A phenylalanine on an exposed helix marks the binding site on this target, a nucleotidyltransferase family protein from Alicyclobacillus. The starting binder was a helical minibinder of 89 residues. All structures and outcomes here are computed predictions, and none comes from an assay.

Target: MRKVSPNEVLLMSEFMHSERAEVHALLDQLPVGDVLKVKRFCEALIAGRVQADCGVSHRGLNQASIRALKPQILDIARRYHATDIRIFGSVARDEADSFSDVDLLVRFDKDVSLFELVGLQEDLGDLLGCPVHVTTECSLRPEIRASVLSEAIPL

Starting binder: SSAKEKFEEFFRDLVEFLQLLYGYPGEISPEMRRELYEIVERMREEGPEELRRQIEALLYALEYSRDPREVRRALWDLVRAFYRVLLAQ

In silico complex, binder last:
């Protein structure tokens, strides 16, 4: 791994301070009503709720919040010939937080290219607002296969 | 074209690495960090210019982040951006 010089570390830190100063300057130019809108947006970001206009979105990832989107997930999966969708990983173990990925186990009814696999992951990621990893039973590493299969739960 | 073939090879390498990282939940080994870093450094020199921001973000995460989820997310973001570049062709 390439060594990063102390000057490069310092430059990145100064960049982040500069960005914060610019945000403060922008806030100073806004009318009070708009500052309050920005404040509410920041509060929503901190709480893990972005664009919660018509209702309360769940803060983190959990089984219920993913299942609430089951019809949409199935619609996307069908376009990629993916069936038998199960949740595994931190969501299945009820250990997910706002930085967790969603791990899905699927069965493909056809051969799927790497490009199509990324397309599926992209479309699901857009839907769920977080990274989505899709794999199959036969693609699981042998070391984790039994563990994943035992924890996997139906969508 | 030779440039198109090179970009598709980079994309394949990144996707395979992404799948590899998900086969190792938890910590990312120094070997895996080094291998990923070398791929991404080559991409900075030879890959699509549109991906510079995502490339720099991943290099930053590989150098400074102790959280494997930050590295995986930065790699995920790069793969998504690359996919969109290739799709637009």
């Amino acid at each position: 791994m390439r060594k990063v010089s102390p000057n490069e570390v310092l430059l990145m830190s100064e960049f982040m301070h500069s960005e914060r100063a610019e945000v403060h300057a922008l806030l100073d130019q806004l009318p009070v009503g708009d500052v309050l809108k920005v404040k509410r947006f920041c509060e929503a970001l901190i709480a893990g709720r972005v664009q919660a206009d018509c209702g309360v979105s769940h803060r983190g990832l959990n089984q219920a919040s993913i299942r609430a989107l089951k019809p949409q997930i199935l619609d996307i999966a069908r376009r990629y010939h993916a069936t038998d969708i199960r949740i595994f990983g931190s969501v299945a173990r009820d250990e997910a937080d706002s930085f967790s990925d969603v791990d899905l186990l699927v069965r493909f009814d056809k051969d799927v290219s790497l490009f199509e696999l990324v397309g599926l992951q992209e479309d699901l990621g857009d839907l769920l607002g977080c990274p989505v990893h899709v794999t199959t039973e036969c693609s699981l590493r042998p070391e984790i296969r039994a563990s994943v299969l035992s924890e996997a739960i139906p969508l | 074209s030779s440039a198109k073939e090179k970009f598709e090879e980079f994309f394949r390498d990144l996707v395979e690495f992404l799948q590899l990282l998900y086969g190792y939940p938890g910590e990312i080994s120094p070997e895996m960090r080094r291998e990923l870093y070398e791929i991404v450094e080559r991409m900075r020199e030879e890959g699509p210019e549109e991906l510079r921001r995502q490339i720099e973000a991943l290099l930053y995460a590989l150098e400074y982040s102790r959280d494997p989820r930050e590295v995986r997310r930065a790699l995920w973001d790069l793969v998504r951006a690359f996919y969109r570049v290739l799709l637009a062709q």

At the start, binder F11, V15, V79, Y83, L86 and L87, on helices 1 and 4, covered the target's hydrophobic L114, F115 and V118. Binder R80 and R84 paired with target E122 and D126. Every edit was made in the binder, and each round was compared with the parent, the best design up to then.

## Round 1

Variant L18G, E63R behaved in the model as an improved binder and became the parent. Binder L18 on helix 1 had grazed target Q121, while neither G18 nor position 63 on helix 3 held a contact. The pose shifted, bringing binder R12 and E16 against target L114 and moving Q19's hydrogen bond from target H133 to T135. The gain may have come from this reseating.

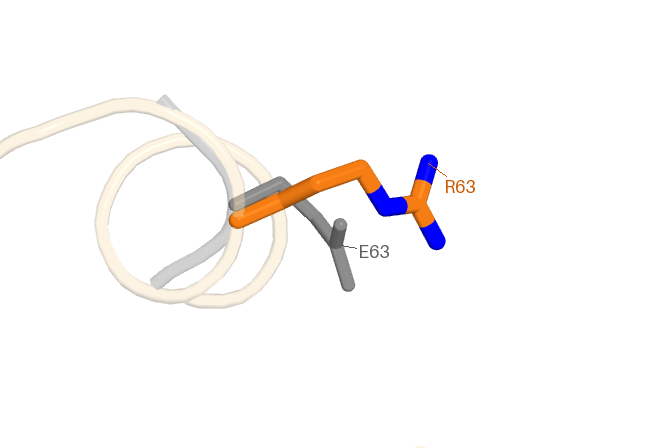
E63R, with no target residue near enough to draw; close-ups show old side chains in gray, new ones in orange and target residues in blue. Each close-up shows one of several predicted models, with close polar atoms joined by dashes; the discussion ignores those that don't recur across predictions.

## Round 2

Checked in silico, F17M, L20E, L59R and L87K looked like an upgrade and were kept. Binder L20 had made a backbone hydrogen bond to target R141; E20 only brushed that arginine, though its charge was complementary. K87 grazed target F115, positions 17 and 59 made no steady contact, and binder R84 lost its salt bridge to target D126. These contacts did not explain the gain.

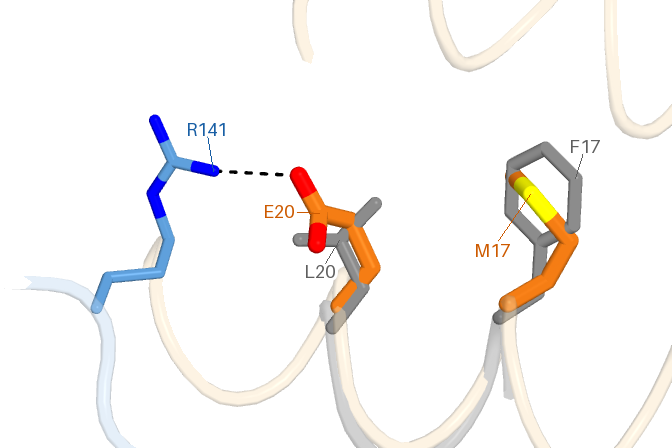
L20E and F17M, shown with target R141.

## Round 3

The F11N, Y83K, R84K variant was predicted to be a far weaker binder than the parent and was dropped. It could not be placed with confidence. Binder F11 and Y83 had both covered target F115 and V118, and R84 had paired with target E122. Replacing two rings with polar side chains probably stripped the hydrophobic center of the interface.

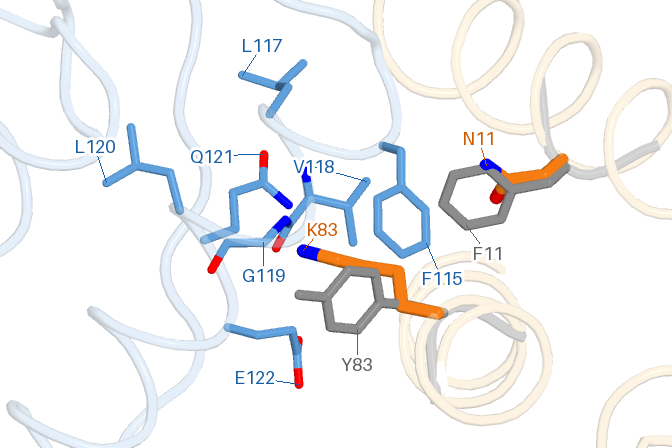
Y83K and F11N laid onto the parent's pose, near target F115, V118 and E122.

## Round 4

Variant R69V, E70F, K87W behaved as a badly compromised binder in the prediction. Binder positions 69 and 70 on helix 4 had no steady contact before or after. The pose shifted, and W87 and binder E8 lay against target F115. Nothing in these contacts accounted for so large a loss, and the parent stayed.

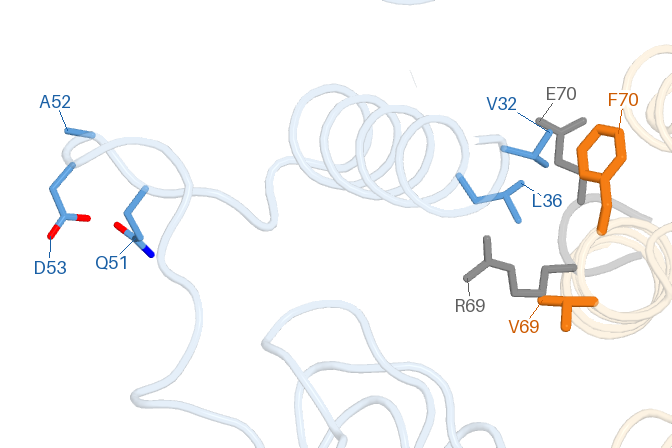
R69V and E70F, near target V32, L36, Q51, A52 and D53.

## Round 5

Checked in silico, R52V, R53L and Y83I looked like a major downgrade and were discarded. No reliable pose emerged. The helix 3 arginines had been free of the target, whereas binder Y83 had spanned target F115, V118, G119 and E122. Isoleucine is hydrophobic but shorter, so the broad ring may be what mattered, although the helix 3 edits could also have contributed.

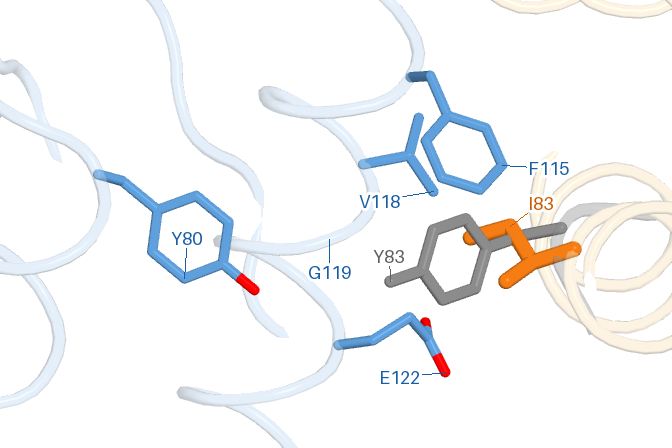
Y83I laid onto the parent's pose, near target F115, V118, G119 and E122.

## Round 6

The D13P, G18Y, G23Q variant was computed to be the stronger binder and became the parent. Binder G23, at the end of helix 1, had only skimmed target I144. Q23 packed against target L140, R141 and I144 and hydrogen-bonded to the backbone of S139 and R141, a natural use for an amide and the likeliest source of the gain. Y18 lightly met target Q121, V132 and H133, and P13 made no contact. As the pose shifted, binder Q19 regained target H133, and binder Y22 moved from target D103 to D101.

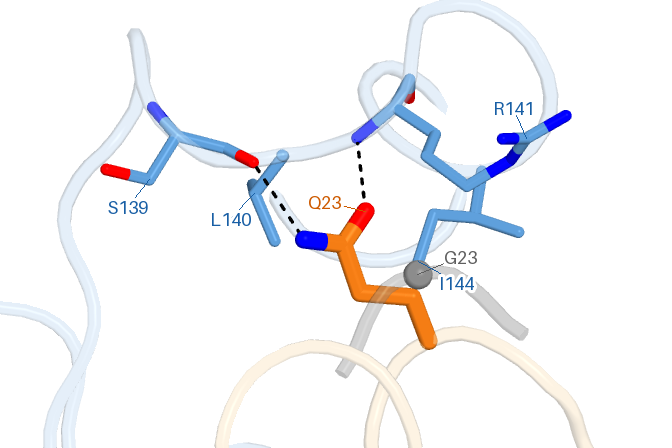
G23Q beside target S139, L140, R141 and I144.

## Round 7

Variant Y22P, A57V, E70R behaved in the model as a compromised binder and was dropped. Binder Y22 had hydrogen-bonded to target D101 and packed on H133; proline did neither, and may have distorted helix 1. V57 and R70 merely grazed target F15 and F99, respectively. Binder Q19 lost its bond to target H133, and binder R73 let go of target F99.

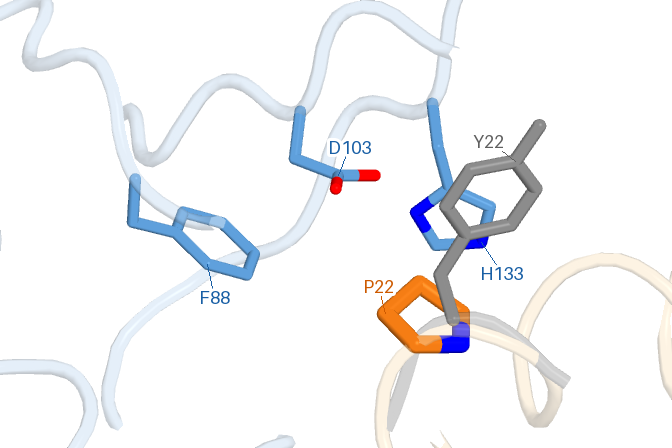
Y22P, shown with target F88, D103 and H133.

## Round 8

Checked in silico, F11Y, Q23G and E56D looked like a steep downgrade and were not kept. Binder Y11 still covered target F115 and V118, and position 56 remained out of contact. G23 gave up the glutamine's hydrogen bonds and packing, and neighboring Y24 lost hold of target R141, which suggested that this end of the interface had loosened.

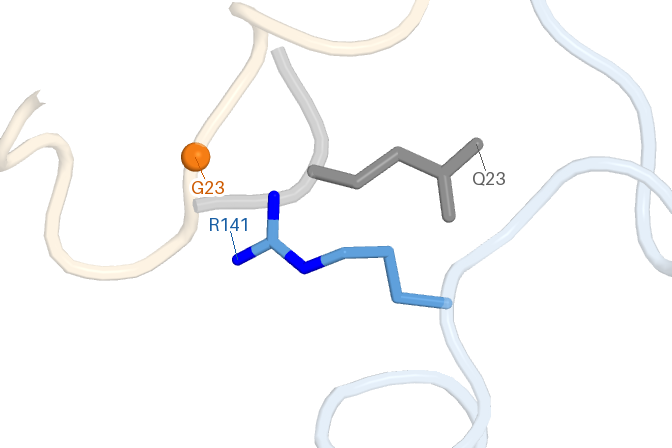
Q23G, shown with target R141.

## Round 9

The F11Y, Q23G variant was predicted to bind far more weakly than the parent, so the previous loss had not required E56D. Binder Y11 again kept its packing, while G23 only brushed target R141 and I144 and Q19 lost its bond to target H133. The missing glutamine was the more visible cause, but a cost from the added hydroxyl at 11 could not be excluded. The parent stayed.

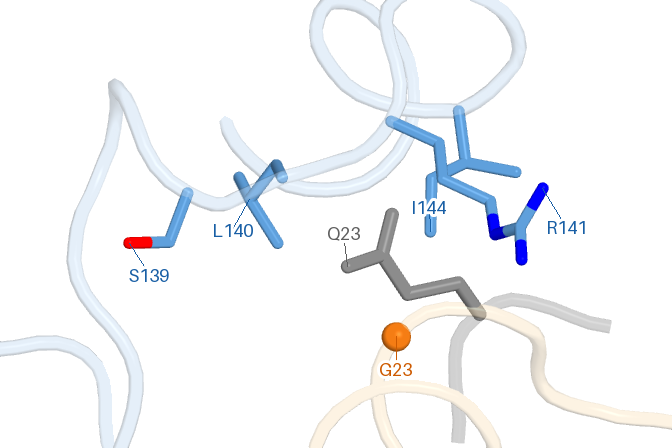
Q23G beside target S139, L140, R141 and I144.

## Round 10

Variant E56Q, R69E, R73M behaved as a severely compromised binder in the model and was dropped. Binder R69 and R73 had formed salt bridges with target D97 and D101, respectively, and R73 had also bonded to the backbone of F99 and S100. None of the new residues held a contact, and binder Q19 lost its grip too. This acidic loop probably needed positive partners, which glutamate and methionine could not supply.

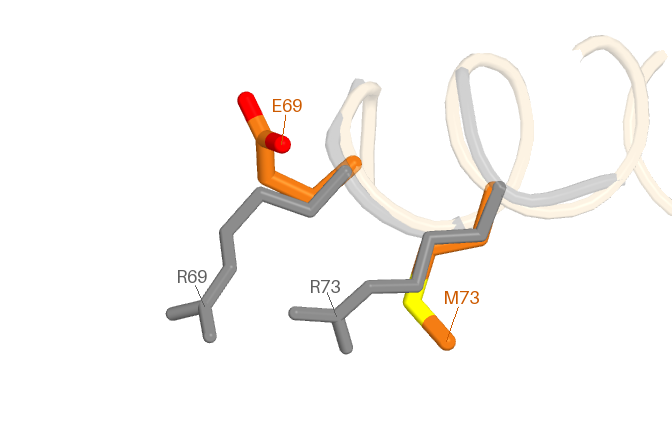
R73M and R69E, with no target residue near enough to draw.

## Round 11

Checked in silico, Y18T and E70W looked like a downgrade and were left behind. Binder T18 retained only a light touch on target H133, and W70 found no partner. Binder W76 lost its packing on target V118 and E122, and R73 its bond to target S100, so the cost may have been indirect.

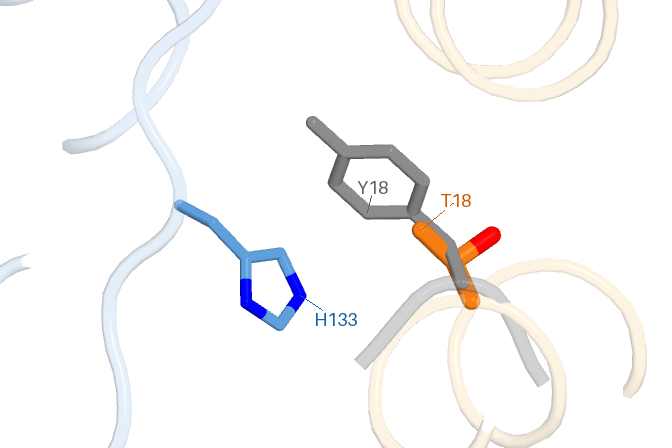
Y18T, shown with target H133.

## Round 12

The Y22N, Q54E, F82L variant was modelled as the stronger binder and became the parent. Binder N22 kept the packing on target H133 without the bond to D101, so that bond appeared dispensable. Positions 54 and 82 made no steady contact. Binder Y24 gained a hydrogen bond to target E143, while L86 eased off target F115. No single edit could be credited.

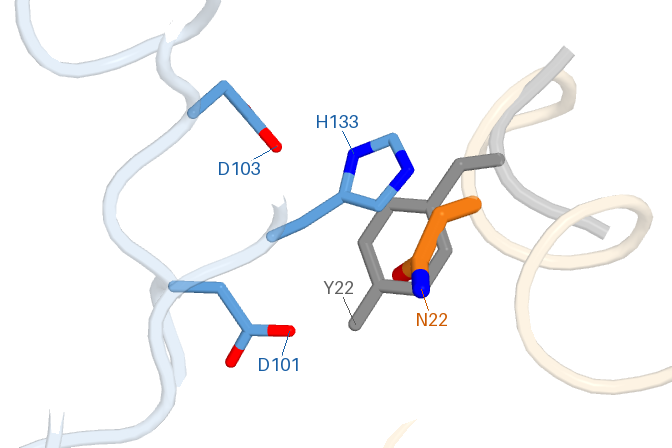
Y22N near target D101, D103 and H133.

## Round 13

Variant E16D, Q19R, E20Q behaved in the prediction as a compromised binder and was dropped. Binder Q19 had hydrogen-bonded to target H133 and the V134 backbone; in a shifted pose, R19 only packed on target L114 and L117. Neutral Q20 lost the salt bridge that E20 had by then formed with target R141. Position 16 grazed target L114 either way, leaving the lost polar pairings as the likely cause.

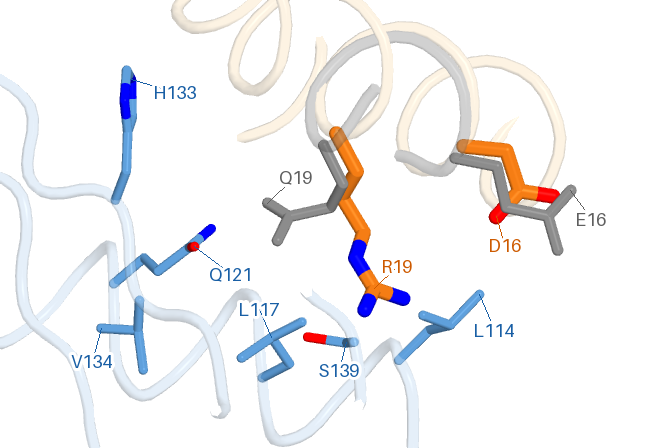
Q19R and E16D near target L114, L117, H133 and V134.

## Round 14

Checked in silico, Q23E, L86K and K87Y looked like a large downgrade and were discarded. Binder E23 still lay against target R141 and I144 but lost both backbone hydrogen bonds, plausibly because glutamate cannot donate one as glutamine does. K86 and Y87 packed more closely on target F115 without making up the loss. Binder R73 also came near the like charge of target R40.

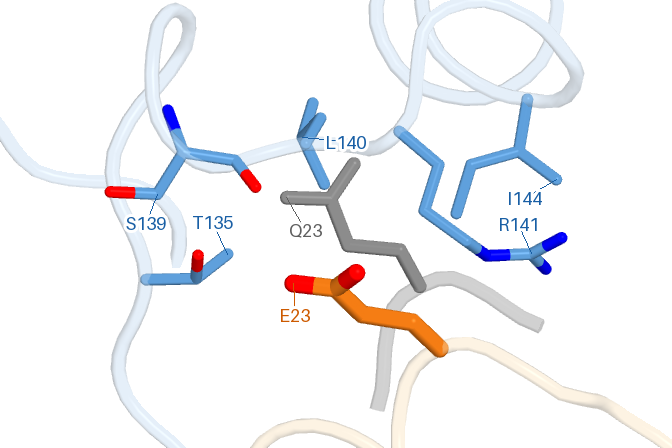
Q23E beside target T135, S139, L140, R141 and I144.

## Round 15

The V15L, R73K, W76F, L86Q variant was predicted to be a far weaker binder and was dropped. It had no dependable pose. Binder V15 had fitted against target L114 and V118, W76 had spanned target V118, Q121, E122 and P131, and R73 had gripped the acidic loop, while L86 had only grazed target F115. The first three edits preserved chemical class, which hinted that shape mattered too.

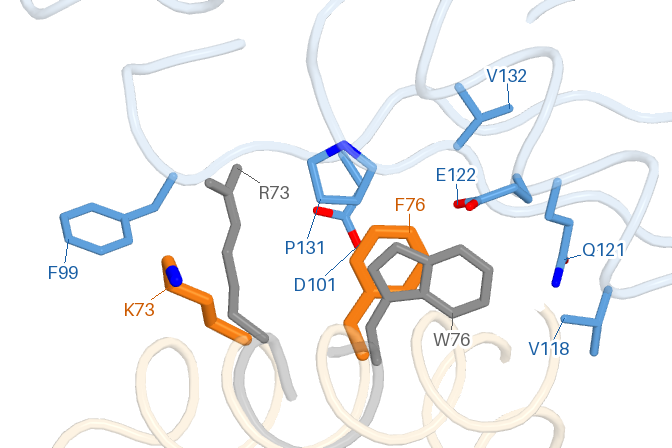
W76F and R73K laid onto the parent's pose, near target F99, D101, Q121 and P131.

## Round 16

Variant E20L, K87F behaved as a compromised binder in the model, and the parent stayed. Binder L20 could not keep the salt bridge to target R141, while F87 added packing on target F115. The charge pair was probably worth more than the extra ring.

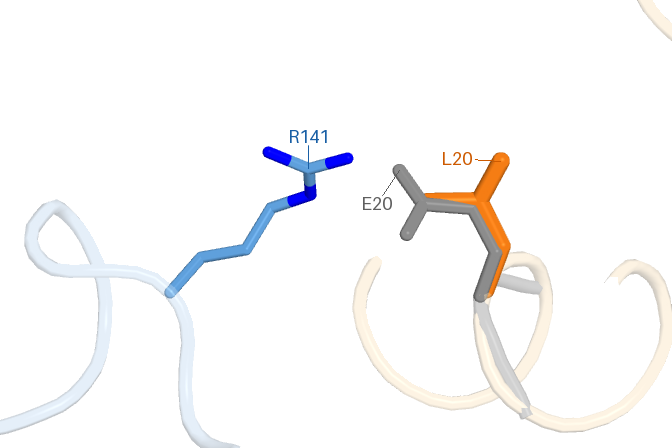
E20L, shown with target R141.

## Round 17

Checked in silico, V15R, N22Y and R73Y looked like a severe downgrade and were not kept. Binder R15 left the hydrophobic target L114 and V118, a poor setting for a charge. In the shifted pose, Y73 traded the acidic loop for target R40, and Y22 lay on target L117 instead of H133. Since earlier parents had carried Y22, the other two edits were the stronger suspects.

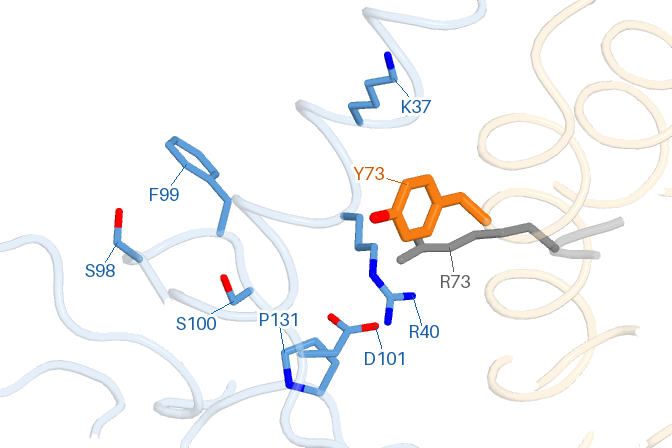
R73Y near target R40, F99, S100 and D101.

## Round 18

The R12A, N22S, K87R variant was predicted to be neither stronger nor weaker, and the parent was retained. Binder A12 had less contact with target L114, S22 still packed on target H133, and R87 grazed target F115 as lysine had. These positions seemed to allow some latitude.

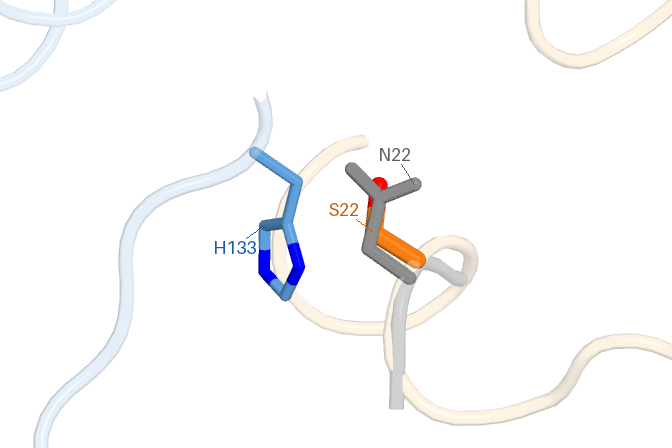
N22S beside target H133.

## What the predictions favor

The best design came from round 12. It had a confidently modelled interface and was predicted to bind far better than the start.

Final binder: SSAKEKFEEFFRPLVEMYQELNQYPGEISPEMRRELYEIVERMREEGPEELRREIEALRYALRYSRDPREVRRALWDLVRALYRVLKAQ

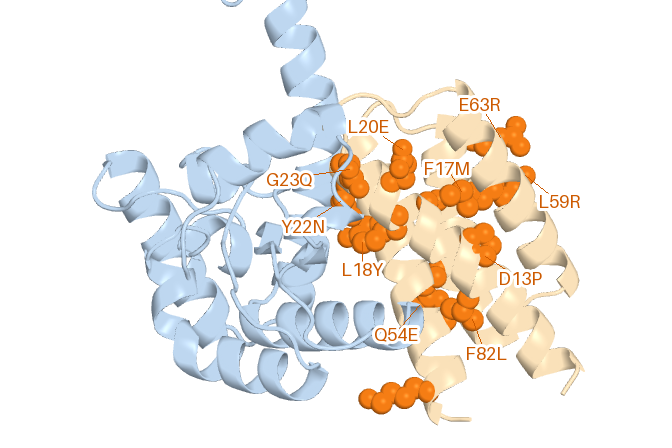
The final complex, with the target in pale blue, the binder in pale orange and side chains changed from the start as orange spheres.

Because edits came in groups, preferences at single positions remain inferences. The predictions favor a hydrophobic center, with binder F11, V15, W76, V79 and Y83 covering the target helix around L114, F115 and V118. Around it, they favor binder arginines at 69 and 73 for target D97 and D101, and at 80 and 84 for target E122 and D126. On helix 1, they favor glutamines at 19 and 23 to bond with the target backbone, glutamate at 20 for target R141, and Y24 just beyond for target R141 and E143. A small polar residue suffices at binder 22.

The predictions argue against charges or smaller rings in the center, replacing binder R73 or Q23, and proline at 22. Aromatics at binder 87 added contact with target F115, but every variant carrying one was predicted to bind more weakly.